User: The target is a STAS/SEC14 domain-containing protein from Cytophagales, and the binder is a nanobody.

Target: MISKSARSLYFENSIGRIWEEPEGFLRLEYRAGLREPVQFRALLTHAVQALSRRRWEKMLVDQREMAPLSPGEQEWMATEWLPRAVQEGGYRYGAILIANNVFARLAMNQYVMASRGQSHAYRTFETEETAVAWLLAQPKPLG

Starting nanobody: QVQLQESGGGLVQAGGSLRLSCAASGNTYDTYYMGWYRQAPGKEREFVAAISYSGFTLYADSVKGRFTISRDNAKNTVYLQMNSLKPEDTAVYYCASHYLRYWGQGTQVTVSS

What is the site like?

Advisor: It is largely nonpolar. The target's helices supply P71, Q74, V102, F103, L106, A107, N109, Q110 and M113, and its loops add L34, P68, L69 and S70. Numbering is sequential along each chain and follows no antibody scheme. However believable they seem, the structures and binding effects here are all computed, and none is measured.

User: How does the starting nanobody sit there?

Advisor: In CDR1, Y32 lies against target P71, and Y33 reaches between target P68 and F103. In CDR2, A50 meets target F103, while S52, S54 and F56 gather around target Q110. In CDR3, Y99 rests on target L34 and P68, and L100 on F103. Framework residues Y37 and F47 cover target V102. This is the initial parent sequence, and any variant that scores above the parent takes its place.

User: What does Y99L do in the first round?

Advisor: Predicted binding is essentially unchanged, so the parent sequence stays. The CDR3 tyrosine touches target L34 and P68, whereas leucine reaches only P68. That suggests the L34 contact contributes little.

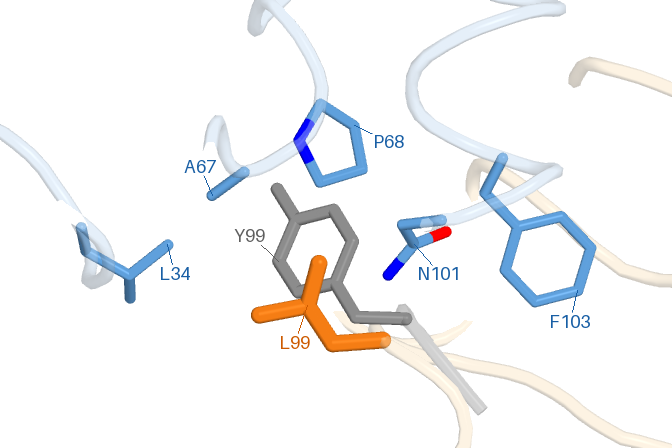
Binder mutation Y99L, with the old side chain gray, the new one orange, and target L34, P68 and F103 among the residues in blue. Each close-up shows one of several predicted models, with close polar atoms joined by dashes; the description keeps to bonds found in a majority of the models.

User: What about S52D+L100I?

Advisor: Predicted binding is greatly reduced. In the parent, S52 hydrogen-bonds to target Q110 and L100 leans on target F103. The variant has no reliable placement, so its contacts cannot explain the loss. Burying a charge at 52 may be costly, but the two mutations are not separated.

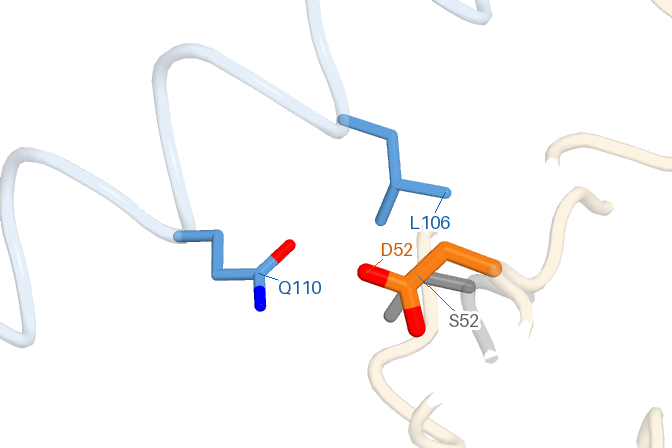
Binder mutation S52D beside target L106 and Q110.

User: And Y32W+A96I?

Advisor: The pair is predicted to be helpful and enters the parent sequence. Tryptophan at 32 still covers target P71, though the tyrosine's hydrogen bond to target Q110 is gone. In CDR3, A96 only grazes target F103, while isoleucine sits firmly against the ring. Added nonpolar packing is a plausible reason, but neither mutation can take the credit alone.

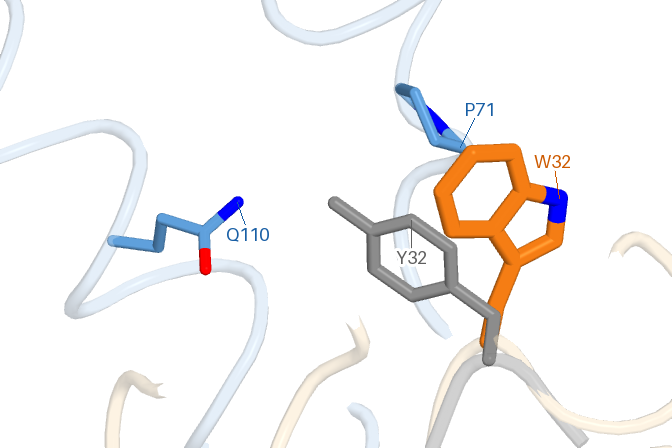
Binder mutation Y32W with target P71 and Q110.

User: How does Y33F+G35L fare?

Advisor: It scores far below the parent sequence. Binder Y33 nestles among target P68, F103, L106 and A107, and hydrogen-bonds to Q74 and the L69 backbone. Phenylalanine lacks the hydroxyl for those bonds, and leucine adds bulk where binder G35 skims target F103. Either could be responsible, and the variant's pose is too uncertain to tell.

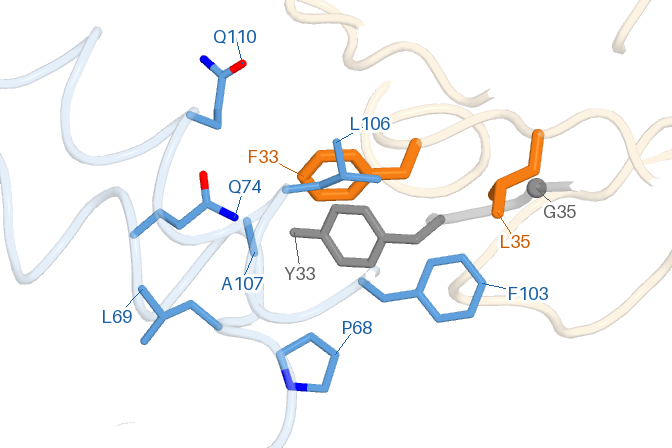
Binder mutations Y33F+G35L near target P68, L69, Q74 and F103.

User: What happens with F56I?

Advisor: It is predicted to destabilize the complex severely. The CDR2 phenylalanine spreads over target L106, N109, Q110 and M113, but isoleucine holds only L106 and Q110. Elsewhere, binder L58 gains contact with target R105, and binder Y33 loses target P68. A broad ring seems to cover this helix face in a way that a compact, branched side chain cannot.

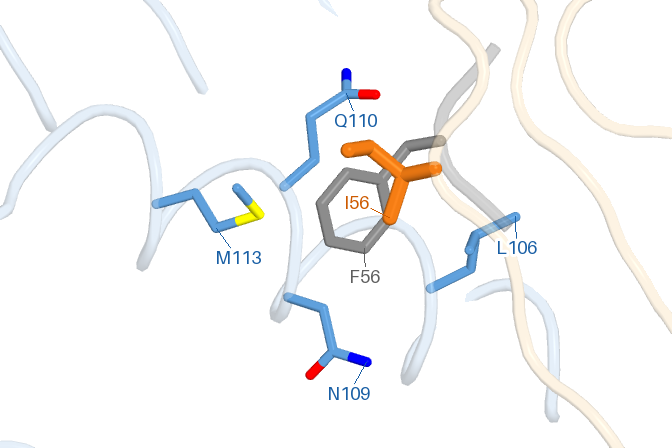
Binder mutation F56I against target L106, N109, Q110 and M113.

User: What is the prediction for W32H+S52H?

Advisor: Predicted binding is sharply reduced. The parent's W32 rests on target P71, and its S52 touches target L106 while bonding to Q110. No trustworthy pose emerges for the variant. Histidine might crowd position 52 or offer the proline too little surface at 32, but both ideas are conjecture.

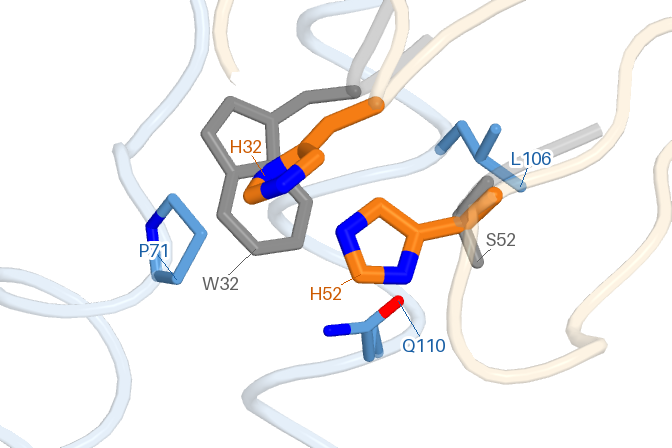
Binder mutations W32H+S52H with target P71, L106 and Q110.

User: And D30S?

Advisor: Predicted binding is improved, and S30 joins the parent sequence. Neither aspartate nor serine at this CDR1 position keeps a steady hold on the target, so contacts do not explain the gain. Removing the charge might affect the loop's shape or its electrostatics.

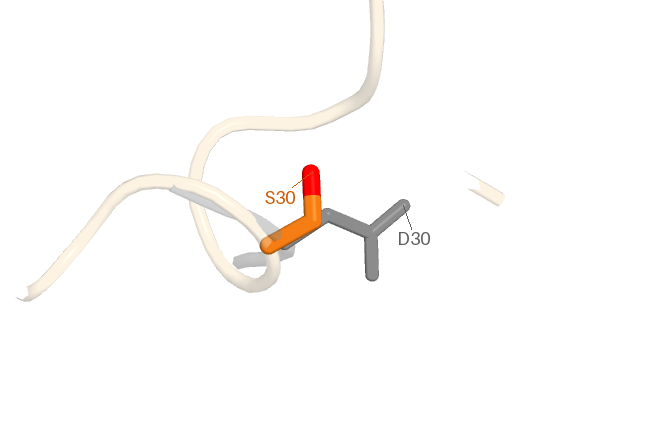
Binder mutation D30S, with no target residue near enough to draw.

User: What does F56E+I96A do?

Advisor: It is predicted to be very harmful. Glutamate at 56 keeps only target Q110, giving up L106, N109 and M113, and alanine at 96 hardly reaches target F103. A carboxylate is probably a poor partner for leucine and methionine, though lost packing at either position could contribute.

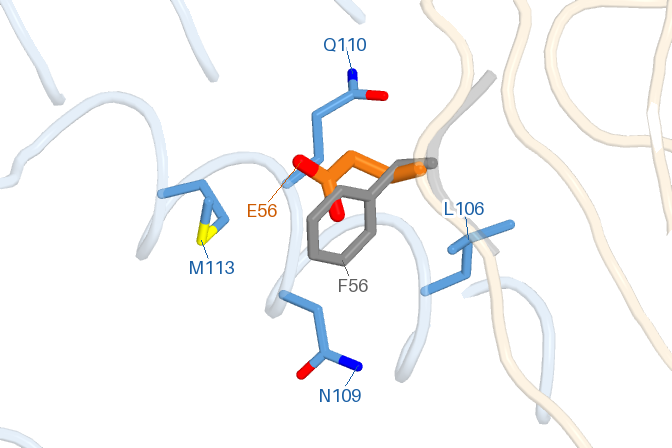
Binder mutation F56E beside target L106, N109, Q110 and M113.

User: How about Y29L+F56T?

Advisor: This round scores well below the parent sequence, a large loss. Position 29 in CDR1 has no lasting target contact with either side chain. Threonine at 56 touches target L106 and Q110 and adds a hydrogen bond to Q110, but leaves N109 and M113. The new bond apparently fails to replace the ring's coverage, although Y29L may also play a part.

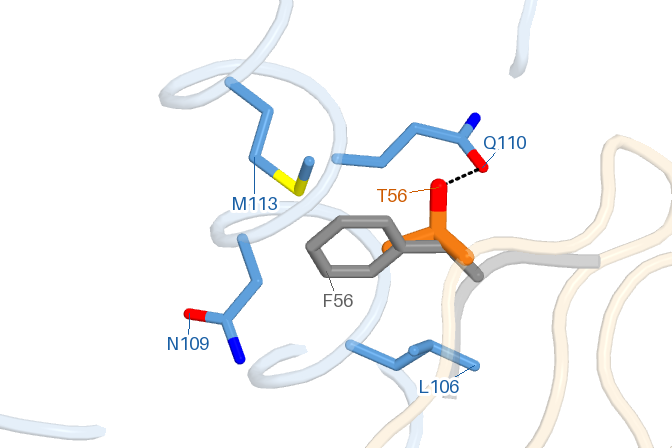
Binder mutation F56T with target L106, N109, Q110 and M113.

User: And W32Y+Y33L?

Advisor: Predicted binding is much reduced. Tyrosine at 32 keeps target P71 but not S70, which tryptophan touches in the current parent. Leucine at 33 retains target P68 and F103, while losing L106, A107 and the hydrogen bonds to L69 and Q74. Binder H98 picks up target P68. The losses at 33 look the likelier cause, but this round does not isolate them.

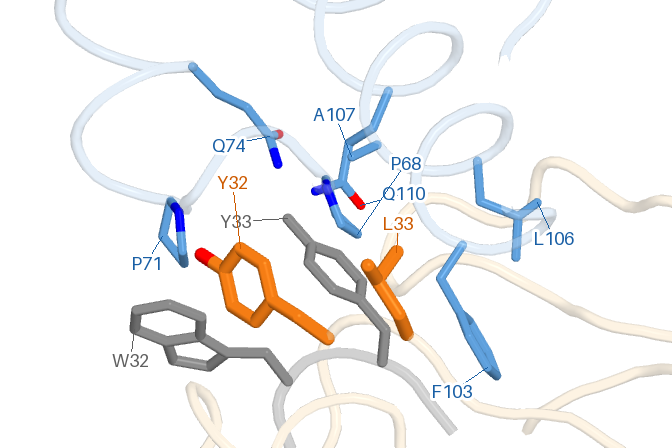
Binder mutations W32Y+Y33L among target P68, P71, Q74 and F103.

User: What comes of S52T?

Advisor: It is predicted to be harmless, with no clear gain, so the parent keeps serine. Threonine preserves the contact with target L106 and the hydrogen bond to Q110, and also packs against Q110. There seems to be room for an extra methyl group when the hydroxyl remains.

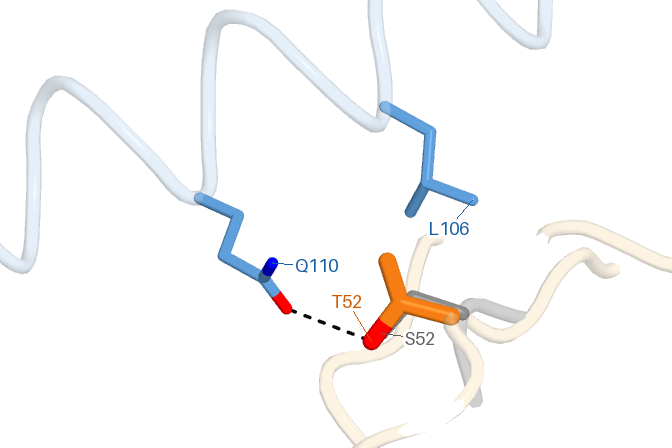
Binder mutation S52T next to target L106 and Q110.

User: What about Y33F+I51V?

Advisor: The pair is predicted to destabilize the complex greatly, and the variant cannot be placed with confidence. In the parent, I51 of CDR2 only brushes target L106, whereas Y33 bonds to target L69 and Q74. Y33F now accompanies a large drop with two different partner mutations, which points to the missing hydroxyl without proving it.

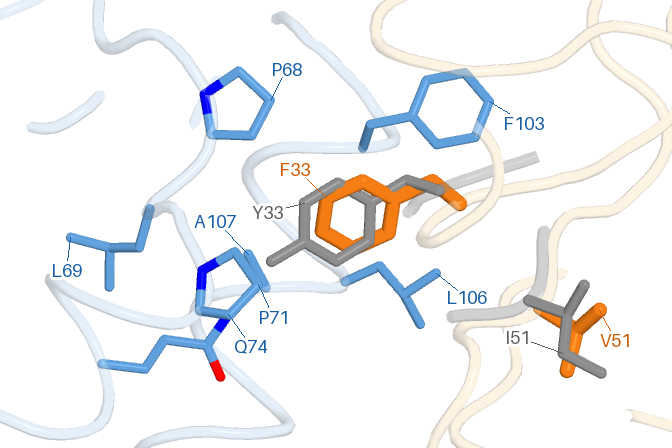
Binder mutations Y33F+I51V near target L69, Q74, F103 and L106.

User: How does Y29F+L58R do?

Advisor: It scores far below the parent sequence. Position 29 again makes no steady contact. L58 in CDR2 lightly touches target V102, R105, L106 and N109, and arginine there brings a positive charge close to R105, so repulsion is a reasonable suspect. The interface also shifts: binder W32 loses target S70 and P71, while binder Y53 settles on P71 and hydrogen-bonds to target Q74 and Q110.

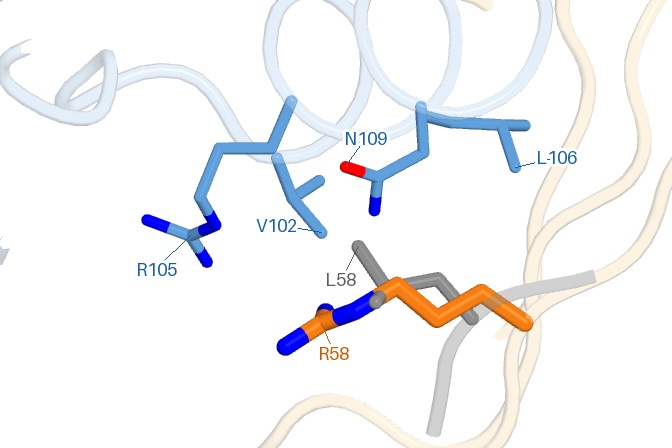
Binder mutation L58R with target V102, R105, L106 and N109.

User: And F56R+I96A?

Advisor: Predicted binding is heavily reduced. Arginine at 56 reaches target Q110 and M113 but misses L106 and N109, and alanine at 96 again nearly loses target F103. A long, flexible chain appears to be no substitute for the ring, though the two mutations may share the cost.

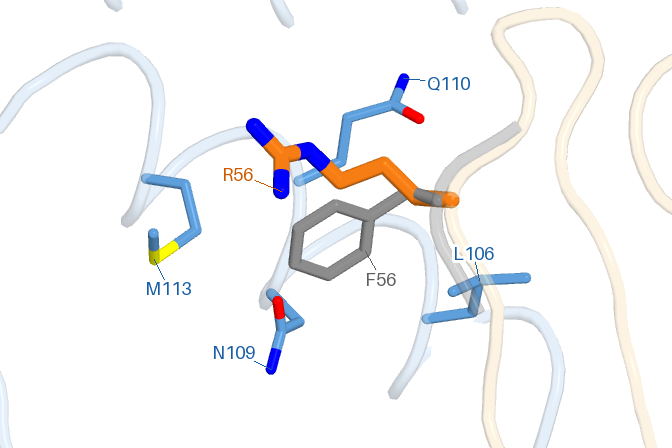
Binder mutation F56R against target L106, N109, Q110 and M113.

User: What does L58A+Y99R do?

Advisor: It is predicted to stabilize the complex, and both mutations pass into the parent sequence. Alanine at 58 withdraws from target V102, R105 and N109, keeping a faint touch on L106. By this stage Y99 has no steady target contact, and arginine only grazes target L34. Binder Y33 also loses its packing on target L106. These contacts do not account for the gain or show which mutation supplies it.

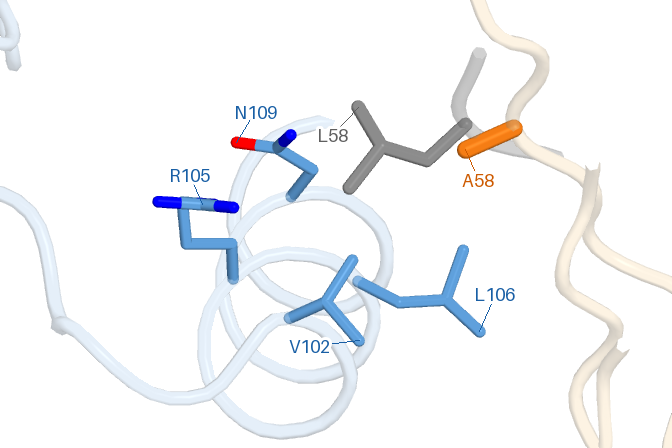
Binder mutation L58A beside target V102, R105, L106 and N109.

User: How about Y33M+F56H?

Advisor: It is predicted to be highly harmful. In the parent, Y33 packs with target P68, F103 and A107 and bonds to L69 and Q74, while F56 spans target L106, N109, Q110 and M113. The variant has no dependable pose to compare. Methionine lacks the hydroxyl, and histidine is smaller and more polar than phenylalanine, so both footholds may weaken.

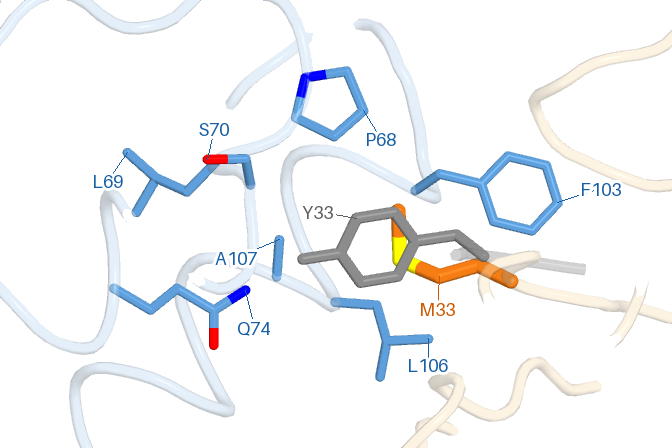
Binder mutation Y33M among target P68, L69, Q74 and F103.

User: Which design is best overall?

Advisor: The one carrying D30S+Y32W+L58A+A96I+Y99R. Its predicted binding is greatly improved over the start, and its interface is modelled with confidence.

Final nanobody: QVQLQESGGGLVQAGGSLRLSCAASGNTYSTWYMGWYRQAPGKEREFVAAISYSGFTAYADSVKGRFTISRDNAKNTVYLQMNSLKPEDTAVYYCISHRLRYWGQGTQVTVSS

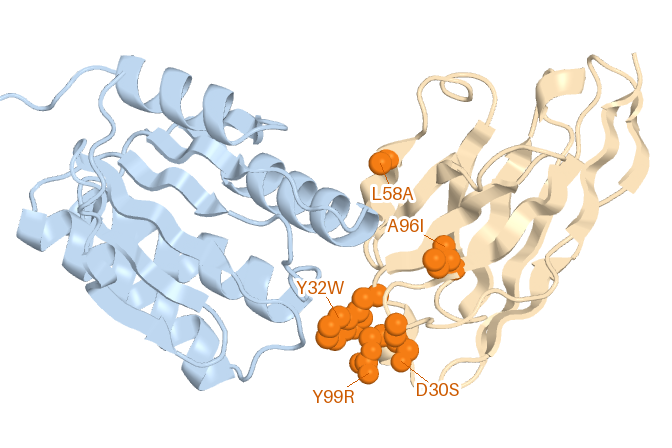
The whole final complex, with the target pale blue, the binder pale orange and the side chains that differ from the start as orange spheres.

User: What does this target want from a binder?

Advisor: The predictions favor two aromatic anchors. One is tyrosine at binder position 33, with its ring against target P68, F103 and A107 and its hydroxyl bonding to Q74 and the L69 backbone. The other is phenylalanine at 56, lying across target L106, N109, Q110 and M113. Every variant that replaces either scores far lower, though only 56 is tested alone.

Around these, the predictions favor a small hydroxyl side chain at 52, serine or threonine, to bond with target Q110. They also favor W32 over target P71 together with I96 against target F103. Binder Y37, F47, A50, S54 and H98 complete the interface but are untested. At the edges, S30 and the pairing of A58 with R99 are favored for reasons the contacts leave open.

They argue against losing the hydroxyl at 33 or the phenyl ring at 56. With less certainty, since the evidence comes from paired mutations, they also disfavor charge or bulk at 52, shrinking 96, and a positive charge at 58 beside target R105.